# Shaping a two-helix minibinder against a bacterial cyclic nucleotide-binding domain

A tyrosine marks one end of a long helical surface on the target, a bacterial cyclic nucleotide-binding domain-containing protein. Beyond its aromatic ring runs a stripe of hydrophobic side chains bordered by arginines, and a 73-residue minibinder lays two helices along it. All structures and binding effects described here are computed estimates that experiments would have to confirm.

Target sequence: MDYADIISASAIAEDLTDEQIQRLAQIAIFRQFSQGDIIIKENDKTTDLFLIHEGHVSVEIKRFPYDAASQPFLLIKTKGLVGEFSFIDRSPRSANVRAHDKVTCLILPGDKLESLIQGDYEIGFLLMRNMARLLAARIRGANLELRNQLIW

Starting binder: RKPTKEDHKEMFKEFIKEIFDELDNILKDLFKEVKKKGKNPKIKEKVFKFALKQKKKVYKFLINFYYLLFKND

Each step makes one or more substitutions in the binder and compares the result with the parent sequence, the best design up to that point.

## The aromatic end of helix 2

The interface after Phe61→Ile + Phe65→Trp + Leu69→Lys is plausibly far less stable, and the model cannot place the binder reliably. In the parent sequence, Phe61 lies among the target's Glu84, Phe85, Ile88, Met131 and Leu135. Phe65 meets the target's Ile88, Ile117, Leu127 and Met128, and Leu69 its Ile117 and Gly124. Shrinking one ring, enlarging another and bringing a charge onto this greasy surface could each do harm, but the step cannot separate them.

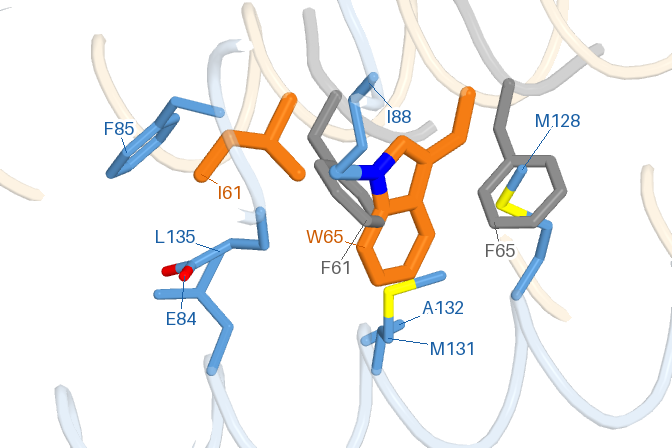
Phe61→Ile and Phe65→Trp near the target's Phe85, Ile88, Met128 and Met131, with old side chains gray, new ones orange and target residues blue. In every panel, a dashed line is a polar contact in that particular model; a bond that most other predictions lack is treated as absent in the text.

## Along helix 1

Introduced into the binder, Leu23→Thr gives a predicted affinity that is compromised. Leu23, midway along helix 1, rests on the target's Ala136, whereas threonine only grazes its Ile139. A shorter, more polar side chain probably covers this nonpolar patch less well. Farther away, the binder's Phe65 loses the target's Ile117, and Leu68 loses its backbone hydrogen bond to the target's Gln118.

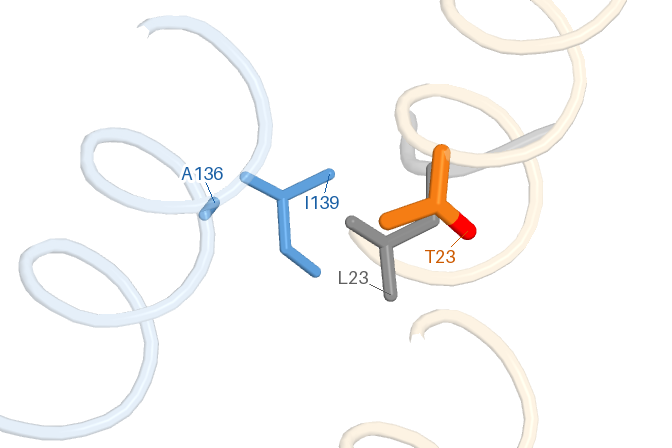
Leu23→Thr beside the target's Ala136 and Ile139.

Introducing Glu33→Pro is expected to lower binding. Glu33, late in helix 1, lies against the target's Arg147, while proline makes no lasting contact. The binder's Asp29 gains a backbone hydrogen bond with that arginine, apparently too little to compensate. Proline removes a complementary charge and, lacking an amide hydrogen, may also disturb the helix.

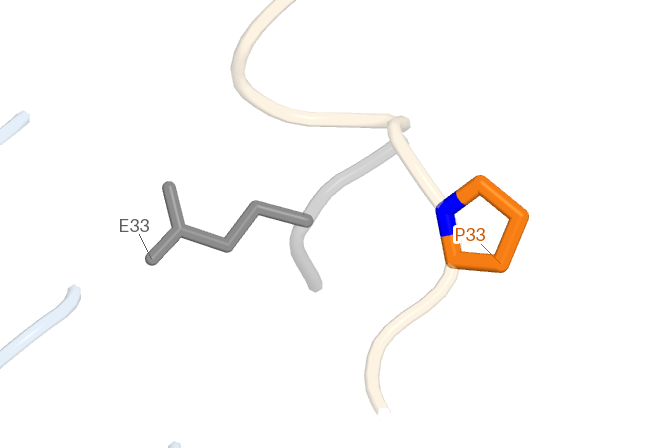
Glu33→Pro, with the old binder laid onto the new pose and no target residue near enough to draw.

With Glu22→Lys, the modelled complex seems more loosely bound. Glu22 forms a salt bridge from helix 1 to the target's Arg140. Lysine finds no steady partner, and the binder's Ile43 also slips off the target's Leu150. The likely cause is the charge reversal, which turns an attraction into a repulsion.

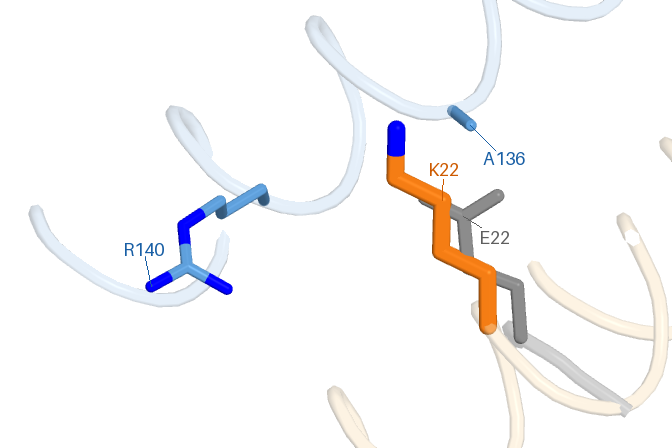
Glu22→Lys near the target's Ala136 and Arg140.

The interface after Glu33→Asp is plausibly as stable as before, so the parent sequence is kept. Aspartate preserves the contact with the target's Arg147 and forms a salt bridge to it. Taken with the proline result, this suggests that either acid suits the position, and that an extra salt bridge in a model need not bring a net gain.

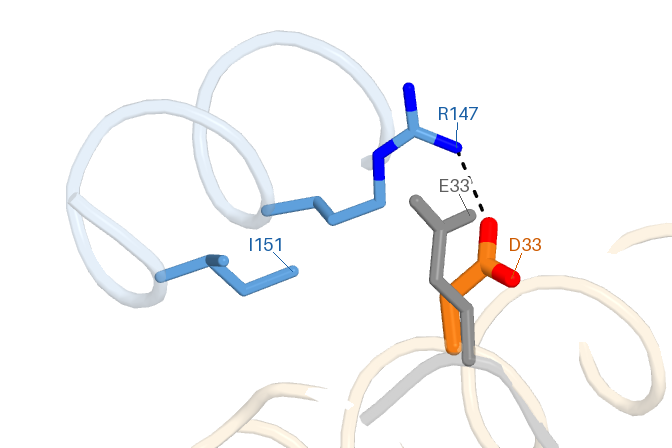
Glu33→Asp with the target's Arg147 and Ile151.

Phe15→His compromises the computed affinity. From helix 1, Phe15 spreads across the target's Phe125, Met128, Arg129 and Ala132. Histidine holds on to Phe125 and Arg129 but lets go of the others, although the binder's Ile19 now reaches Ala132. The smaller, more polar ring probably fills this hydrophobic hollow less well.

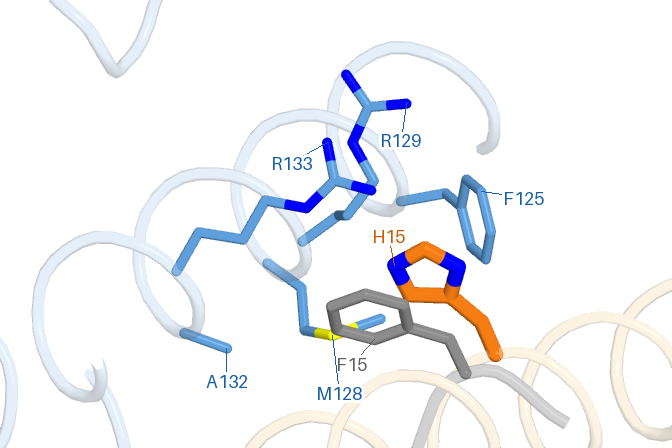
Phe15→His among the target's Phe125, Met128, Arg129 and Ala132.

## Both helices and the N-terminal loop

Introducing Phe15→Asp + Glu22→Gln + Phe65→Asn is predicted to lower binding sharply, and no dependable pose emerges. Small polar groups replace the rings that flank the target's Met128 from both helices, and the charge that paired with its Arg140 is neutralized. Losing so much hydrophobic surface is a likely cause, though the share of each substitution is unknown.

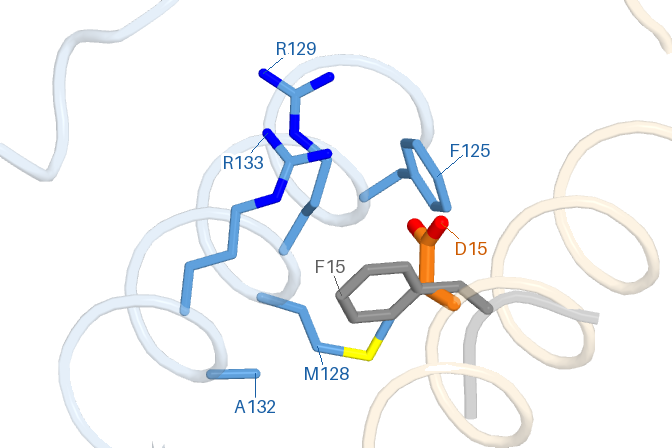
Phe15→Asp, with the variant laid onto the earlier design's pose near the target's Phe125, Met128, Arg129 and Ala132.

With Pro3→Tyr, the modelled complex seems more tightly bound, and this variant becomes the parent sequence. Neither residue makes steady contact with the target from the N-terminal loop. Elsewhere, the binder's Phe50 gains the target's Pro65 while Ile43 loses the target's Leu150. These distant shifts do not clearly explain the gain.

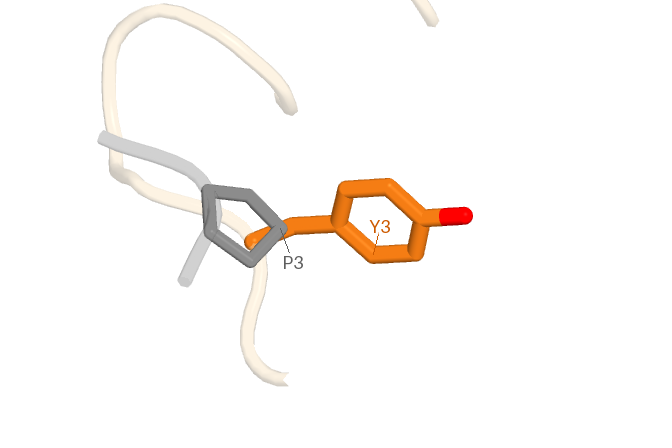
Pro3→Tyr, with no target residue close enough to be drawn.

The interface after Gln54→Asn + Leu69→Phe + Lys71→Ala is plausibly much less stable, with no trustworthy pose. In the parent sequence, Gln54 on helix 2 touches the target's Ile139, Leu69 sits against its Ile117 and Gly124, and Lys71, in the C-terminal loop, pairs with its Glu114. Alanine cannot make that salt bridge, asparagine has less reach and phenylalanine needs more room. Any of these might contribute.

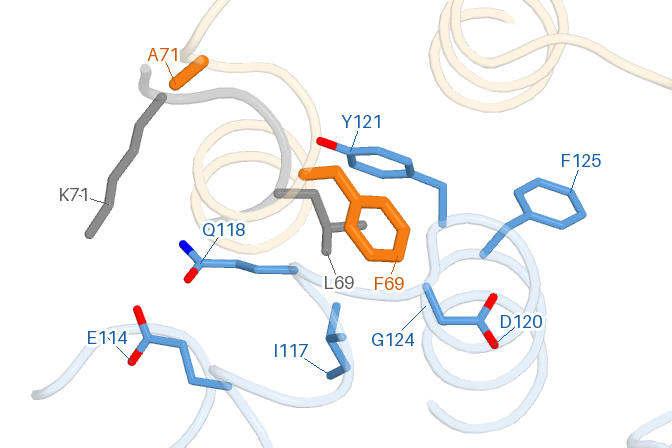
Leu69→Phe and Lys71→Ala near the target's Glu114, Ile117, Tyr121 and Gly124.

Together, His8→Ile + Ile19→Phe + Lys57→Arg give a predicted affinity that is improved, and all are carried forward. On helix 1, His8 touches the target's Tyr121 and Glu122, whereas isoleucine lies against its Tyr121 and Phe125. Ile19 only brushes the target's Ala132, but phenylalanine covers both Ala132 and Ala136, whose small side chains leave room for a ring. On helix 2, arginine keeps the lysine's contact with the target's Phe85.

Other contacts shift too: the binder's Tyr3, Lys37 and Ile43 pick up the target's Glu122, Ile151 and Leu150, respectively, while Phe12 leaves the target's Gly124 and Leu23 its Ala136. Better hydrophobic coverage is a reasonable explanation, but the credit belongs to the set.

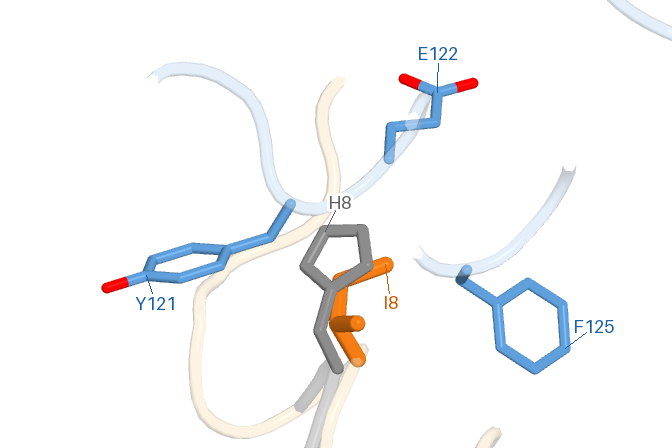
His8→Ile beside the target's Tyr121, Glu122 and Phe125.

## The turn between the helices and its neighbors

Introducing Lys37→Trp + Gln54→Val is expected to weaken binding. At the end of helix 1, tryptophan trades the lysine's contact with the target's Ile151 for its Arg147 and Leu150. Valine, like glutamine, touches the target's Ile139. The contacts offer no clear cause, though valine's low helix propensity and the loss of polar groups are possibilities.

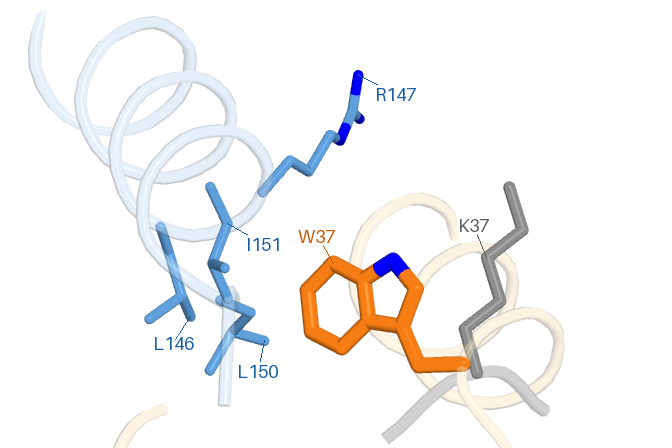
Lys37→Trp near the target's Arg147, Leu150 and Ile151.

With Gly38→Ile, the modelled complex seems just as tightly bound, and the parent sequence stays. Gly38, in the connecting loop, has no steady target contact. Isoleucine reaches the target's Leu150, but the binder's Ile43 loses that same residue, so one hydrophobic contact may simply replace another.

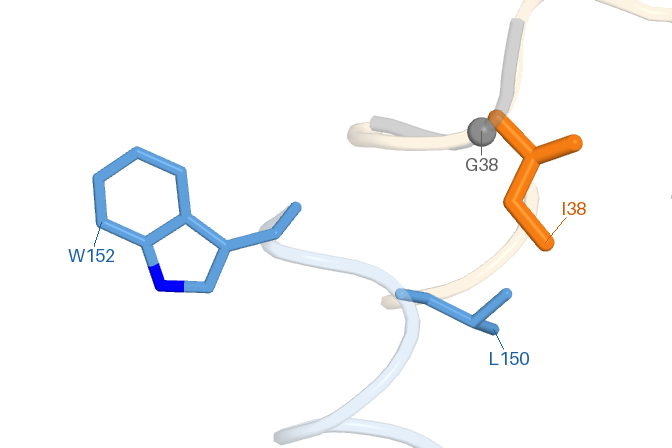
Gly38→Ile near the target's Leu150 and Trp152.

## Flanks of the target's long helix

The interface after Leu30→Glu + Leu69→Phe + Lys71→Tyr is plausibly far less stable. Leu30 on helix 1 lies against the target's Asn143 and Arg147, while glutamate makes only a hydrogen bond to Asn143. Phe69 keeps the leucine's contacts with the target's Ile117, Tyr121 and Gly124 and adds its Phe125. Tyr71 gives up the salt bridge to the target's Glu114 and finds no replacement. The binder's Phe70 also loses the target's Tyr121, and Lys37 its Ile151.

Both steps that combine Leu69→Phe with removal of Lys71 fare badly in the predictions, but neither reveals which substitution matters.

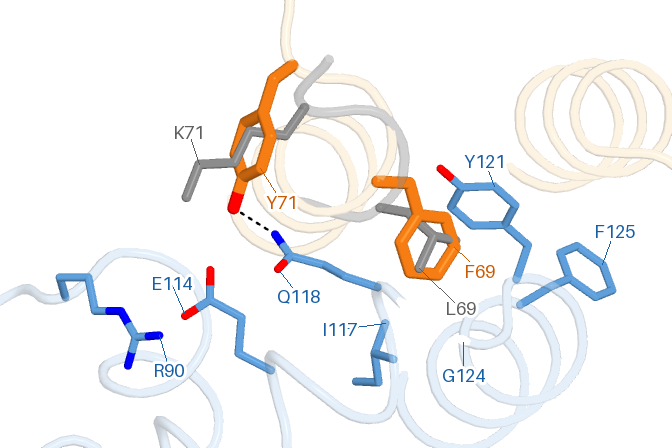
Leu69→Phe and Lys71→Tyr near the target's Glu114, Ile117, Tyr121 and Phe125.

Introduced into helix 2, Gln54→Trp + Arg57→Met give a computed affinity that is compromised. Tryptophan keeps the target's Ile139 and adds its Leu135, and methionine stays on its Phe85. The target's Ile139 also gains the binder's Phe50 and loses Leu23. Packing alone does not explain the decline; this edge of the interface may prefer side chains with polar tips.

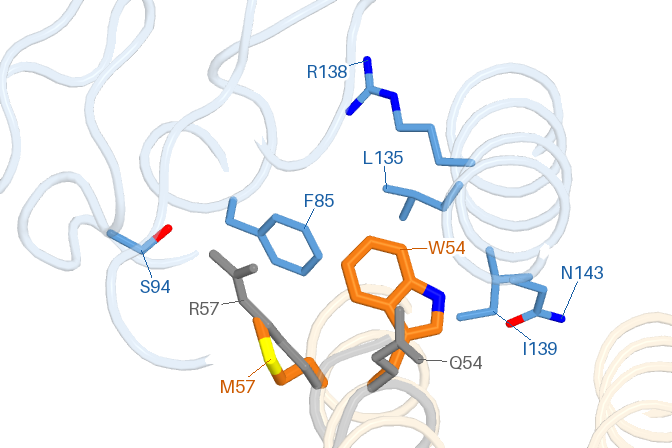
Gln54→Trp and Arg57→Met near the target's Phe85, Ser94, Leu135 and Ile139.

Introducing Gln54→Arg is predicted to raise binding, and the variant becomes the parent sequence. Where glutamine rests on the target's Ile139, arginine lightly touches its Ile139, Ala142 and Asn143. The binder's Ile43 gains the target's Tyr66, and Leu62 its Ala132. Meanwhile Ile8 moves from the target's Phe125 to Glu122, which Tyr3 leaves, and Leu23 loses the target's Ile139.

Such light contacts explain the gain only in part. A long chain with a polar tip may suit the border between Ile139 and Asn143, consistent with the poorer predictions for the combinations containing asparagine, valine or tryptophan here.

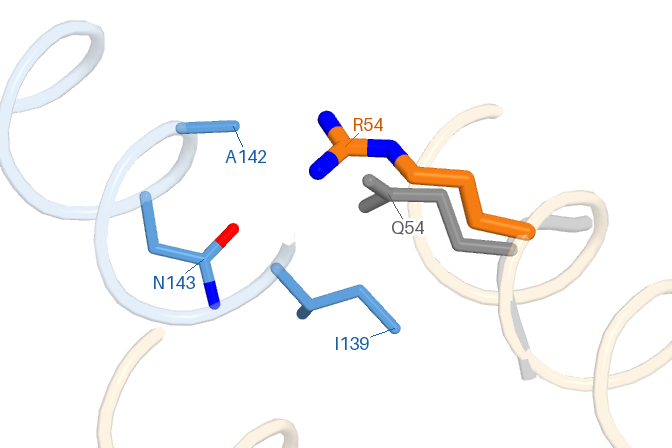
Gln54→Arg beside the target's Ile139, Ala142 and Asn143.

## The contact face of helix 1

With Phe19→Asn, the modelled complex seems much more loosely bound, and its pose becomes uncertain. Phe19 covers the target's Ala132 and Ala136, whose methyl groups offer no hydrogen bonds to a small amide. Since the earlier isoleucine also supports a pose, the position probably needs hydrophobic bulk.

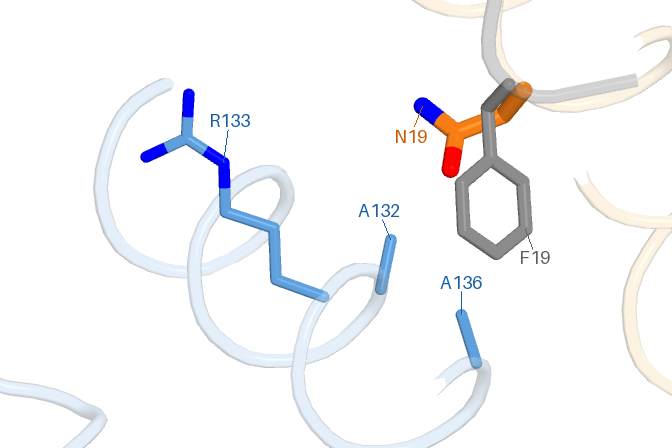
Phe19→Asn near the target's Ala132, Arg133 and Ala136.

The interface after Phe12→Met + Phe15→Tyr is plausibly more stable, and both substitutions join the parent sequence. Methionine keeps the ring's contacts with the target's Phe125 and Met128. Tyrosine retains the target's Met128, Arg129 and Ala132 but leaves its Phe125. The binder's Val47 gains the target's Pro65 and Asn64 its Asp89, while Phe65 and Leu68 lose the target's Ile117.

Unlike histidine, tyrosine preserves a full six-membered ring, and a flexible methionine may help it settle. Their separate effects remain unknown.

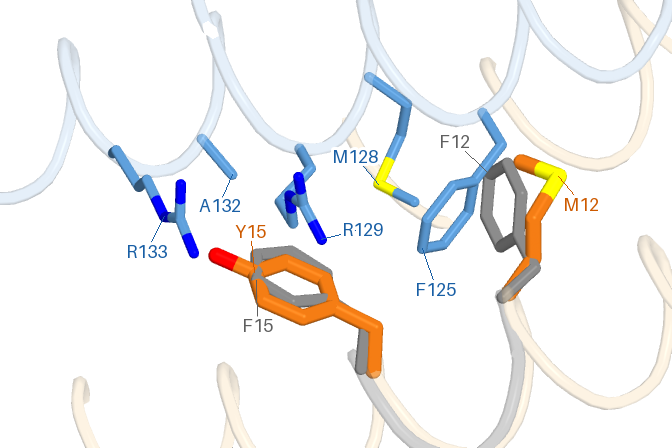
Phe12→Met and Phe15→Tyr against the target's Phe125, Met128, Arg129 and Ala132.

Val34→Ala gives a predicted affinity that is severely compromised, so valine stays. Near the end of helix 1, Val34 only skims the target's Ile151 and Trp152, and alanine has no steady contact. On helix 2, Val47 and Phe50 both lose the target's Pro65, and Arg54 loses a hydrogen bond to its Asn143. Such a large effect from so light a contact suggests that valine helps hold the binder's helices in position.

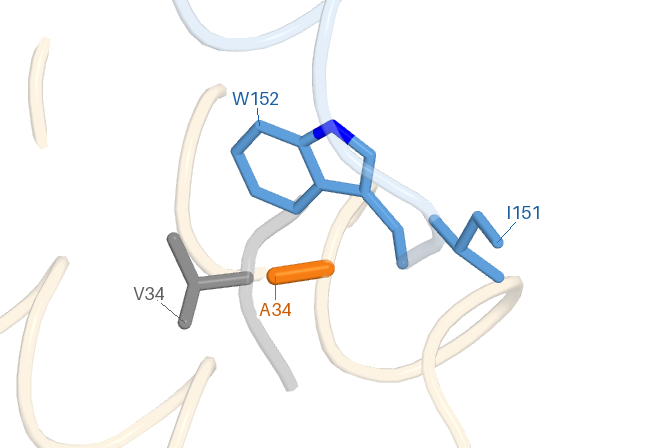
Val34→Ala near the target's Ile151 and Trp152.

## What the target wants from a binder

The best design carries Pro3→Tyr + His8→Ile + Phe12→Met + Phe15→Tyr + Ile19→Phe + Gln54→Arg + Lys57→Arg. It is predicted to bind far better than the starting binder, with a confidently modelled interface.

Final binder: RKYTKEDIKEMMKEYIKEFFDELDNILKDLFKEVKKKGKNPKIKEKVFKFALKRKKRVYKFLINFYYLLFKND

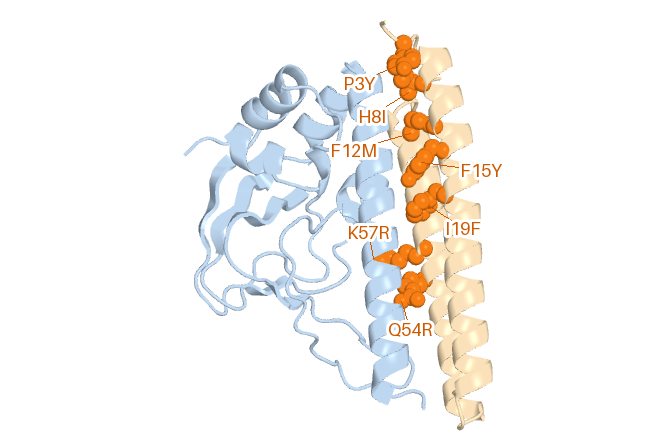
The whole final complex, with the target pale blue, the binder pale orange and side chains that differ from the start as orange spheres.

The predictions favor a continuous hydrophobic face. On helix 1, Ile8, Met12, Tyr15 and Phe19 follow the target's helix from Tyr121 to Ala136, with large rings over its alanines. On helix 2, Phe61, Phe65 and Leu69 cover the surface around the target's Phe85, Ile88, Met131 and Gly124, although these positions were changed only in combinations.

Around that face, the models favor acids at binder positions 22 and 33, opposite the target's Arg140 and Arg147. They also favor long, polar-tipped residues at 54 and 57, where arginines hydrogen-bond to the target's Asn143 and Ser94. The binder's Lys71, paired with the target's Glu114, seems worth keeping, as does Tyr3, whose benefit is unexplained.

The predictions argue against smaller polar residues at binder positions 15, 19 and 23, a positive charge at 22, proline at 33 and trimming Val34 to alanine. Extra hydrophobic bulk at the edges brings no predicted gain in the variants tried, even where it adds contacts.